# A minibinder on a cation transporter dimerization domain

The starting design was a 70-residue minibinder that laid two helices across the histidine-rich strands of its target, a cation transporter dimerization domain-containing protein from an unclassified Pseudoalteromonas.

Target sequence: APHKETQERIKQSLNEFPEVNGIHHMHFWSLDGERHVLTAHLELSDNFDVKELIKLKQEVAAKLSSYHLSHTTIEFEFLNENCRDEAE

Starting binder: MSRKEKRRLIEQKWEEKDRQINSYMAQKERIRARAARTGDHARADREIRAVNAKMMAALFQHERELAAIH

Computed backbone of the complex, before any changes:
């Protein structure tokens, strides 16, 4: 179905960013067959500084702009790049 | 709150949101299946719109809870 194909294209587009190491908690649903909602949690590959993060957020927004998203909730997960609580 | 405690709470909130959204998605599938059996698509459309509104409310609440952690 076009809805699931679009979801997979979005996932692929996000995975193309070298800064993105994983995509978690992703949901994608239709409001009216045309407009969509995307929520996702992006695991980052490194601890980027503020300037790098601002640039990445802008690039992600630009990449997503073609998908008719009426609402997005994207969280960037700096503290989860190791996926473990062993950094104490 | 420590960095690790914030991480755990944030993940917990995302897991809670997953459960809510998945439950609503299953609800929409049940509504669609009933409409396919009965032909009552007008009722199904109204019910789907109501579920979509609940999904948006749940997402906005999730965003508020995340903001309160930061």
């Amino acid at each position: 179905a076009p809805h699931k194909e679009t979801q997979e294209r979005i996932k692929q587009s996000l995975n193309e960013f070298p800064e993105v190491n994983g995509i978690h908690h992703m949901h994608f649903w239709s409001l009216d067959g045309e407009r969509h909602v995307l929520t996702a949690h992006l695991e980052l590959s490194d601890n980027f500084d503020v300037k790098e993060l601002i640039k990445l957020k802008q690039e992600v927004a630009a990449k997503l702009s073609s998908y008719h998203l009426s609402h997005t909730t994207i969280e960037f997960e700096f503290l989860n790049e190791n996926c473990r609580d062993e950094a104490e | 709150m420590s960095r690790k405690e914030k991480r755990r709470l944030i993940e917990q909130k995302w897991e809670e949101k997953d459960r809510q959204i998945n439950s609503y998605m299953a609800q929409k599938e049940r509504i669609r299946a009933r409409a396919a059996r009965t032909g009552d698509h007008a009722r199904a459309d109204r019910e789907i719109r109501a579920v979509n509104a609940k999904m948006m409310a749940a997402l906005f609440q999730h965003e508020r809870e995340l903001a309160a952690i930061h």

All structures and outcomes here were computed rather than measured.

On helix 1, the binder's Glu11, Trp14, Lys17, Asp18 and Ile21 ran past target His25 and His27. On helix 2, Met55, Met56 and Leu59 gathered around target Trp29, while binder Glu63 hydrogen-bonded to target His71 and Thr73. Each candidate was compared with the parent sequence, meaning the best design up to that point.

## Along helix 1 and across to helix 2

We began in helix 1 with p.Met25Phe, which, from what the model said, likely had no effect on binding. Methionine had only grazed target Phe28 and Trp29, whereas the new ring rested against His27 and Trp29. Meanwhile, a hydrogen bond to target His27 passed from binder Asn22 to Asp18. The rearrangement brought no net gain, and the swap was set aside.

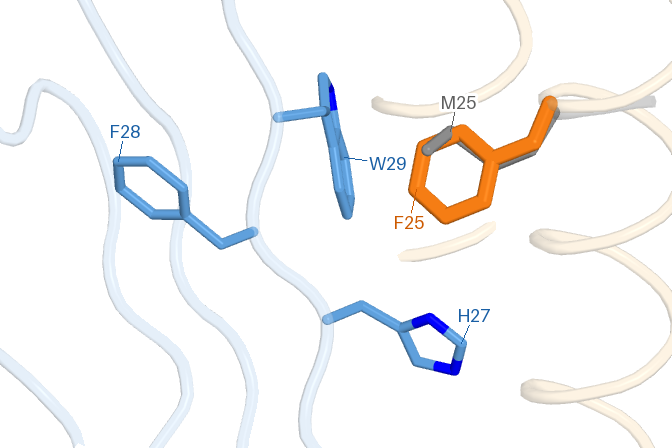
The p.Met25Phe swap, with the old side chain in gray, the new in orange, and target His27, Phe28 and Trp29 in blue. Each close-up shows one of several predicted models, with close polar atoms joined by dashes; the text goes by what most predictions agree on, which may be fewer bonds.

With p.Arg7Phe, early in helix 1, the predicted interaction was essentially unaffected. Arginine had hydrogen-bonded to the backbone of target Leu79, and phenylalanine leaned on Glu81 instead. Elsewhere, binder Glu11 lost a hydrogen bond and Asp18 gained one, so the trades may have cancelled. The parent sequence stayed.

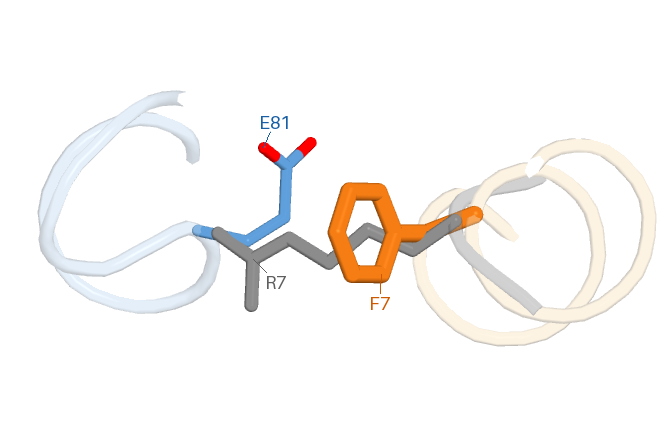
The p.Arg7Phe swap beside target Glu81, with the old binder laid onto the new pose.

The next candidate combined p.Arg8Glu, p.Glu11Pro and p.Glu63Val, and its computed binding was weaker than the parent's. It could not be placed reliably. Binder Arg8 had had no steady partner, but Glu11 had hydrogen-bonded to target His25, and Glu63 to target His71 and Thr73. Neither replacement side chain could make those bonds, and proline tends to disrupt helices, so several causes were plausible.

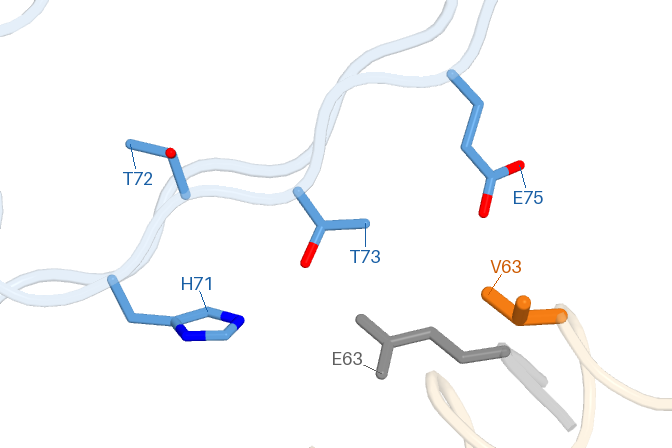
The p.Glu63Val swap with target His71, Thr73 and Glu75.

With p.Arg7Phe, p.Lys17Phe and p.Glu63Asn together, predicted affinity increased. Binder Phe7 now lay against target Glu77. At position 17, hydrogen bonds to target His27, Thr39 and the His25 backbone gave way to a ring resting on His27 and Thr39. On helix 2, Asn63 kept the bond to target Thr73 but not to His71. Since p.Arg7Phe alone had been neutral, the gain probably needed at least one of the other swaps. All three entered the parent sequence.

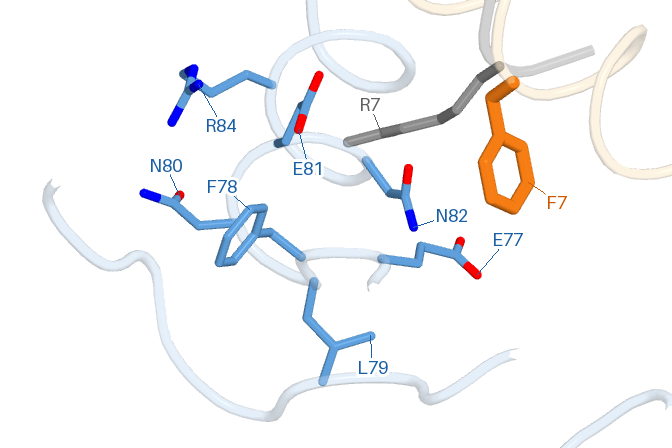
The p.Arg7Phe swap among target Glu77, Leu79, Glu81 and Arg84.

## Around target His27 and Trp29

The short version for p.Ile21Leu, in the middle of helix 1: likely much worse binding. Both side chains touched target His27 and Trp29, although binder Asn63 lost its close fit against target Thr73. The contacts did not explain so large a drop. Perhaps the site suited the shape of isoleucine, which branches closer to the backbone.

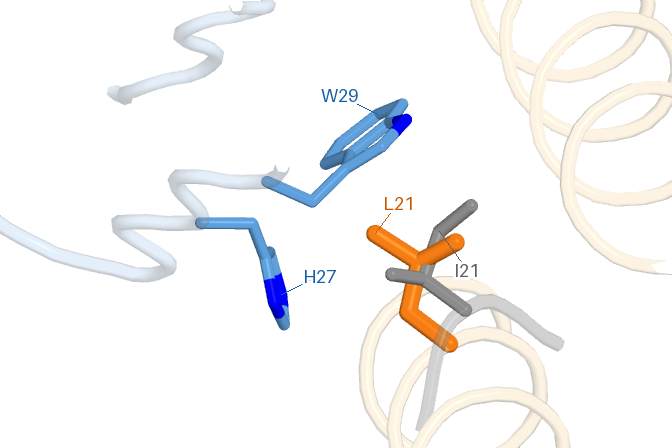
The p.Ile21Leu swap beside target His27 and Trp29.

What p.Glu11His, p.Asp18Glu and p.Met56Lys did to modelled binding was weaken it sharply. No dependable pose emerged. In the parent, Glu11 had hydrogen-bonded to target His25, and Asp18 to target His25 and His27. Binder Met56 had nestled against target Leu31, Val37 and His71. Putting a charge on that largely nonpolar patch could have been costly, as could disturbing the histidine bonds.

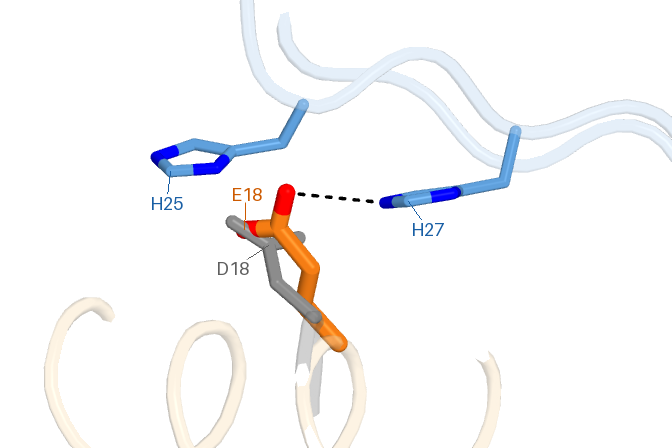
The p.Asp18Glu swap with target His25 and His27.

Going by the model, p.Lys28Arg, farther along helix 1, likely made no difference to binding. Either side chain only skimmed target Trp29 and Ser30. Exchanging one positive residue for another at the rim apparently mattered little, and the swap was not kept.

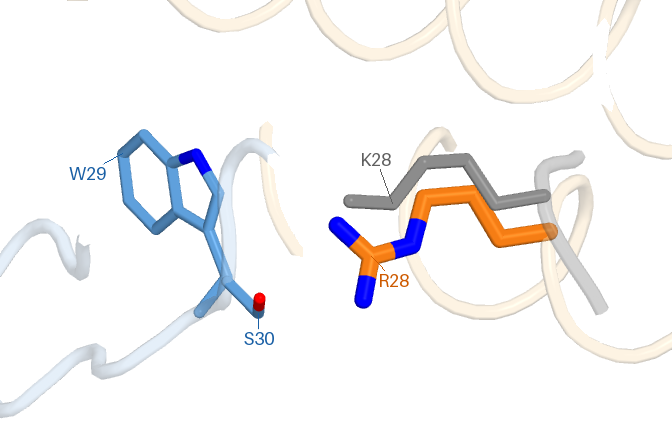
The p.Lys28Arg swap near target Trp29 and Ser30.

## The face of helix 2

With p.Met56Glu, the predicted interaction suffered. Glutamate still reached target Leu31 but gave up methionine's contacts with Val37 and His71, and binder Leu59 came away from target Thr39. A carboxylate is costly to remove from water, which suggested that this patch preferred a nonpolar partner.

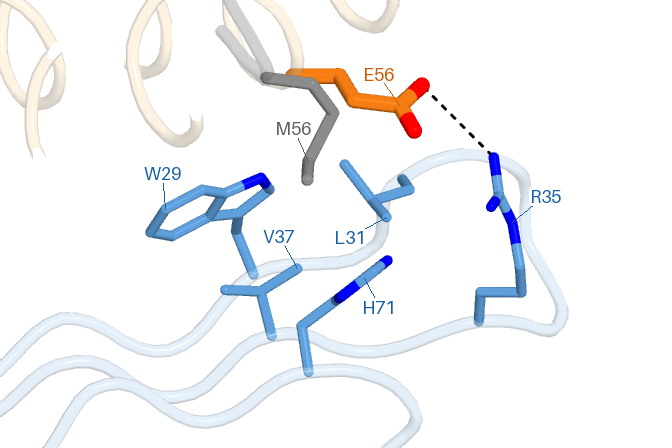
The p.Met56Glu swap among target Trp29, Leu31, Val37 and His71.

Next came p.Leu59Thr, whose computed binding was stronger than the parent's. Leucine had pressed against target Thr39, while the smaller threonine only brushed Trp29, Thr39, His71 and Thr73. However, binder Asn52 and Met56 gained contact with target Trp29 as binder Ile21 lost it. One reading was that less bulk let helix 2 settle more comfortably. The swap was carried forward.

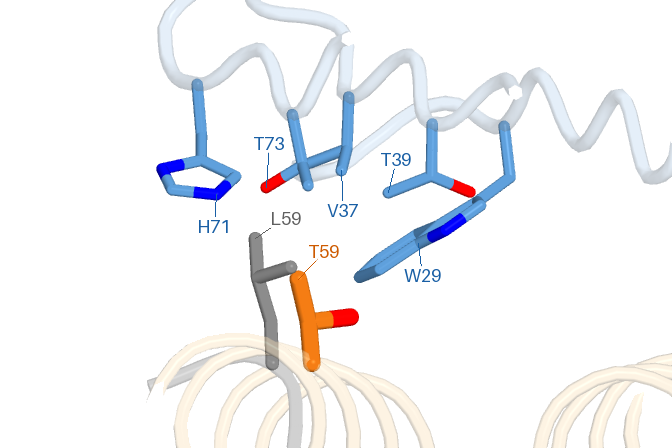
The p.Leu59Thr swap with target Trp29, Thr39, His71 and Thr73.

## Over the target's histidines

For p.Trp14Met, in helix 1, predicted affinity decreased steeply. Tryptophan had covered target His25, Thr39, Ala40, His41 and Glu75, and hydrogen-bonded to His41. Methionine touched target His25, His41 and Glu77 without that bond, and binder Phe7, Phe17 and Asn63 each lost some contact. The missing hydrogen bond may have mattered, since methionine's side chain has no donor.

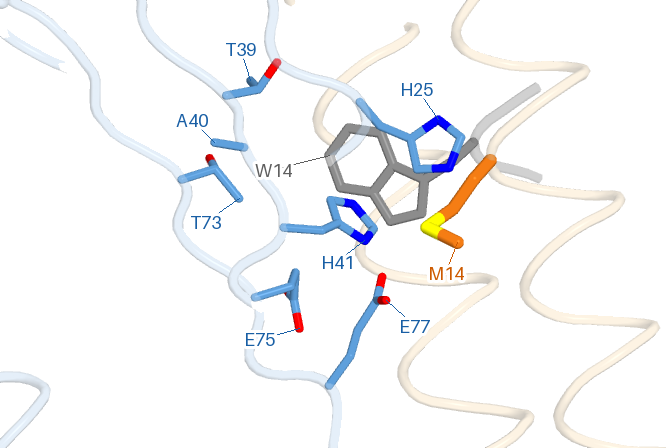
The p.Trp14Met swap among target His25, Thr39, His41, Glu75 and Glu77.

In short, p.Ile21Arg was predicted to bind far worse. Isoleucine had sat against target His27, and the candidate found no convincing placement. A long, charged side chain presumably fitted poorly where even leucine had been disfavored.

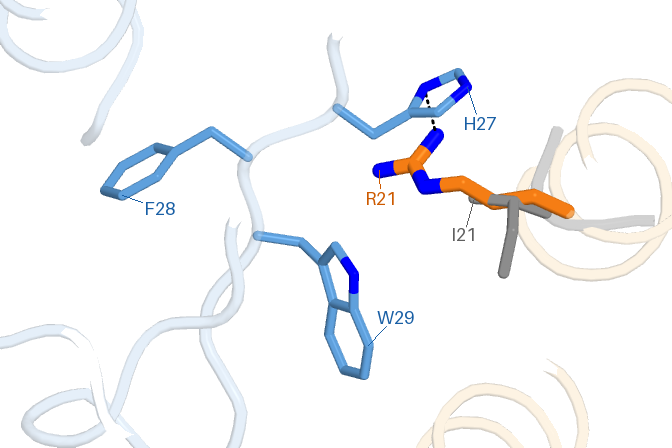
The p.Ile21Arg swap beside target His27, Phe28 and Trp29.

What p.Met1Arg, p.Phe17Gln and p.Met55Ile did to expected binding was weaken it greatly. The pose was uncertain, leaving only the old contacts as clues. Binder Met1, at the chain's tip, had had no steady partner, but Phe17 had covered target His27 and Thr39, and Met55 had met target Trp29. Losing the aromatic ring or the flexible methionine could each have hurt.

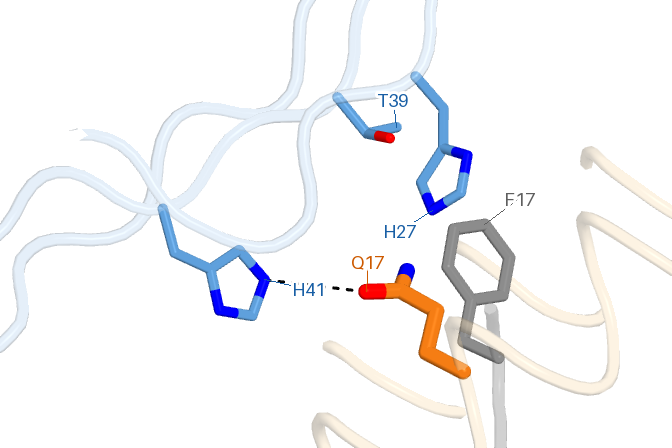
The p.Phe17Gln swap with target His27, Thr39 and His41.

From what the model said, p.Glu15Arg, p.Asp18Glu and p.Asn63Tyr likely diminished binding severely, and no trustworthy pose was found. Binder Glu15 had hardly reached target His25. Asp18, though, had hydrogen-bonded to target His25 and His27, and Asn63 by now to target His71 and Thr73. Hydrogen bonds depend on distance and angle, so longer side chains may have overshot, though no swap was tested alone.

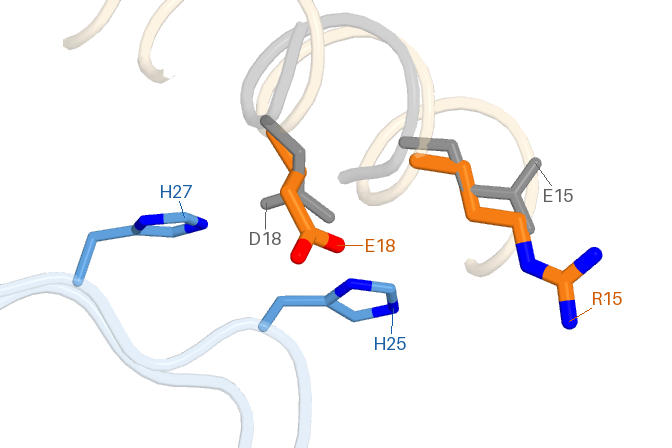
The p.Asp18Glu and p.Glu15Arg swaps beside target His25 and His27.

With p.Asn22His, p.Met25Arg and p.Leu66Val, the modelled interaction suffered badly. Binder positions 22 and 66 stayed at the fringes of target His27 and Glu75, respectively. Position 25 exchanged its contact with target Trp29 for a hydrogen bond to the Phe28 backbone. That may have been a poor trade, but the contacts did not settle the cause.

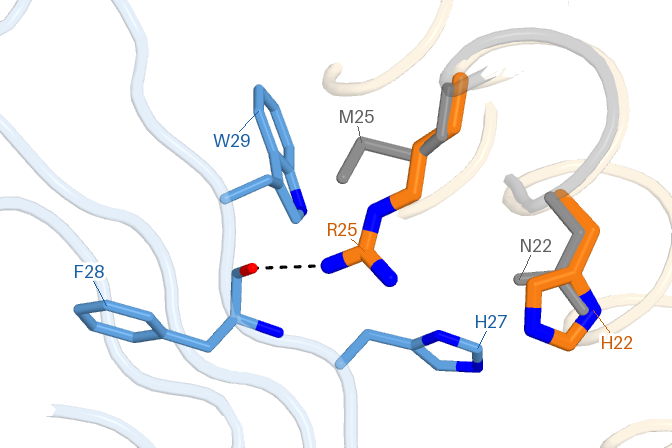
The p.Met25Arg and p.Asn22His swaps with target His27, Phe28 and Trp29.

Then came p.Trp14Ser, and its predicted binding was stronger than the parent's. Serine gave up much of tryptophan's footprint, yet still touched target His25 and hydrogen-bonded to His41. Binder Phe17 left target Thr39, while binder Lys4 reached target Cys83 and Phe7 gained target Glu81 and Asn82. Set beside the methionine result, this suggested that the hydrogen bond mattered more than bulk, and that a small residue let helix 1 approach the target's loop. Ser14 joined the parent sequence.

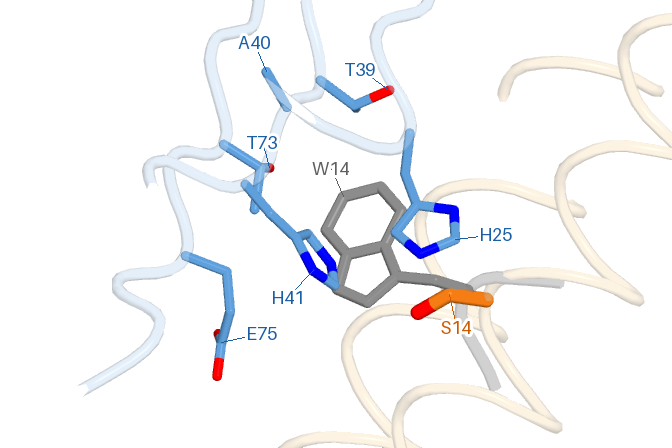
The p.Trp14Ser swap among target His25, Thr39, His41 and Glu75.

## From the target's C-terminal loop to His25

With p.Phe7Trp, p.Ser14Val and p.Asp18Ser, computed affinity fell a long way, and the binder's position became unclear. Phe7 had fitted against target Glu77 and the loop from Glu81 to Arg84, where tryptophan may have been too large. Valine lacked serine's hydroxyl for target His41, and serine at 18 may not have spanned target His25 and His27. Any of these could have contributed.

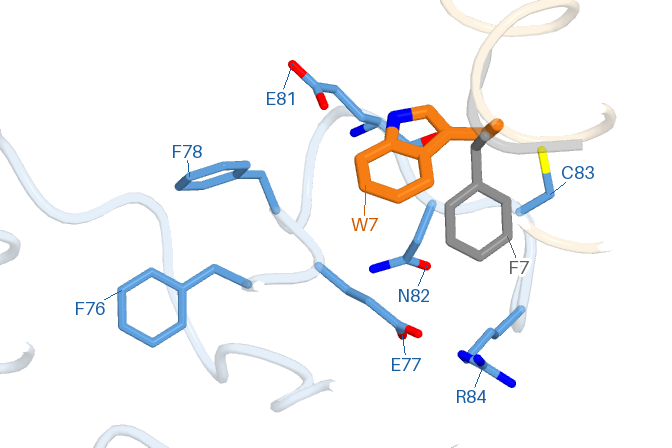
The p.Phe7Trp swap near target Glu77 and Glu81 to Arg84, with the candidate laid onto the parent's pose.

The short version for p.Glu11Leu, p.Lys28Tyr and p.Leu66Met: much worse predicted binding, with no reliable pose. Binder Lys28 and Leu66 had been marginal at the interface. Glu11 had hydrogen-bonded to target His25 and formed a salt bridge with Arg84, despite the target's negative Glu77 nearby. Leucine could do neither, making it a plausible but unproven cause.

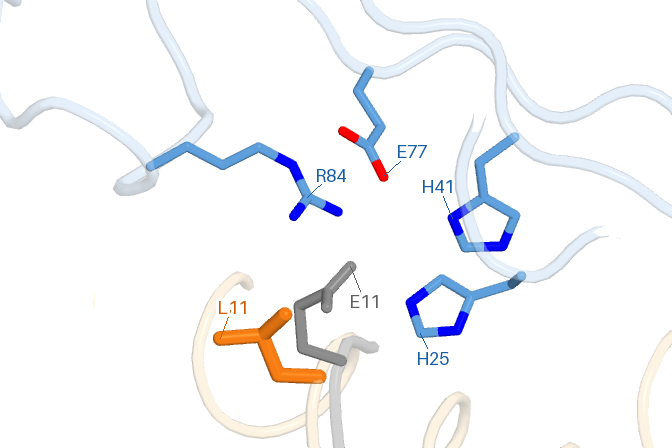
The p.Glu11Leu swap near target His25, His41, Glu77 and Arg84, with the candidate laid onto the parent's pose.

What p.Asp18Lys did to predicted binding was weaken it drastically. Aspartate had bridged target His25 and His27 with hydrogen bonds, and the candidate could not be placed with confidence. Lysine is longer and oppositely charged, and its charged tip cannot accept hydrogen bonds. This lone swap pointed to a need for a short acceptor, consistent with the combinations that had carried glutamate or serine here.

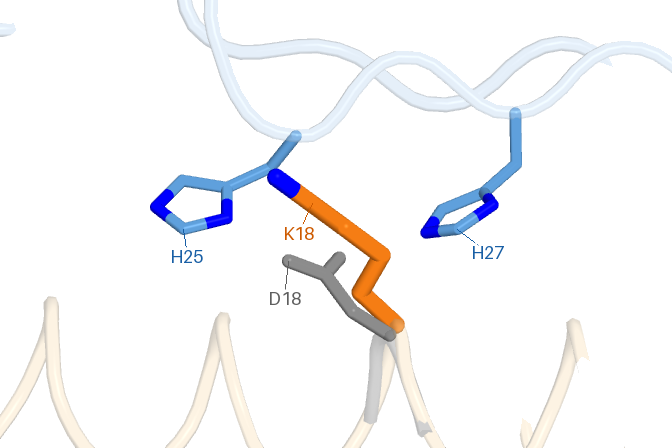
The p.Asp18Lys swap beside target His25 and His27, with the candidate laid onto the parent's pose.

## The interface as a whole

The best design carried p.Arg7Phe, p.Trp14Ser, p.Lys17Phe, p.Leu59Thr and p.Glu63Asn. It had a confidently modelled interface and was predicted to bind far better than the start.

Final binder: MSRKEKFRLIEQKSEEFDRQINSYMAQKERIRARAARTGDHARADREIRAVNAKMMAATFQHNRELAAIH

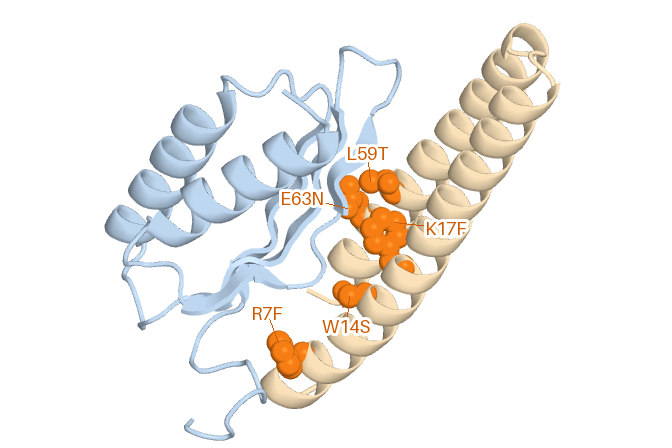
The final complex, with the target in pale blue, the binder in pale orange and the side chains that differ from the start as orange spheres.

So what did this target want? On helix 1, the predictions favored polar partners for its histidines: Glu11 for target His25 and Arg84, a small hydrogen-bonding Ser14 for target His41, and Asp18 between target His25 and His27. Around these they favored nonpolar side chains, with Phe7 against the target's loop and Phe17 and Ile21 over target His27.

On helix 2, they favored nonpolar Met56 on the target's Trp29, Leu31 and Val37 patch, a modest Thr59, and a short, polar Asn63 facing target Thr73. The gain from binder Phe7, Phe17 and Asn63 was seen only as a group.

The predictions argued against charge at binder positions 21 and 56, lysine at 18 and methionine at 14. Even leucine for Ile21 was disfavored, while smaller side chains helped at 14 and 59, so fit appeared to count for more than size.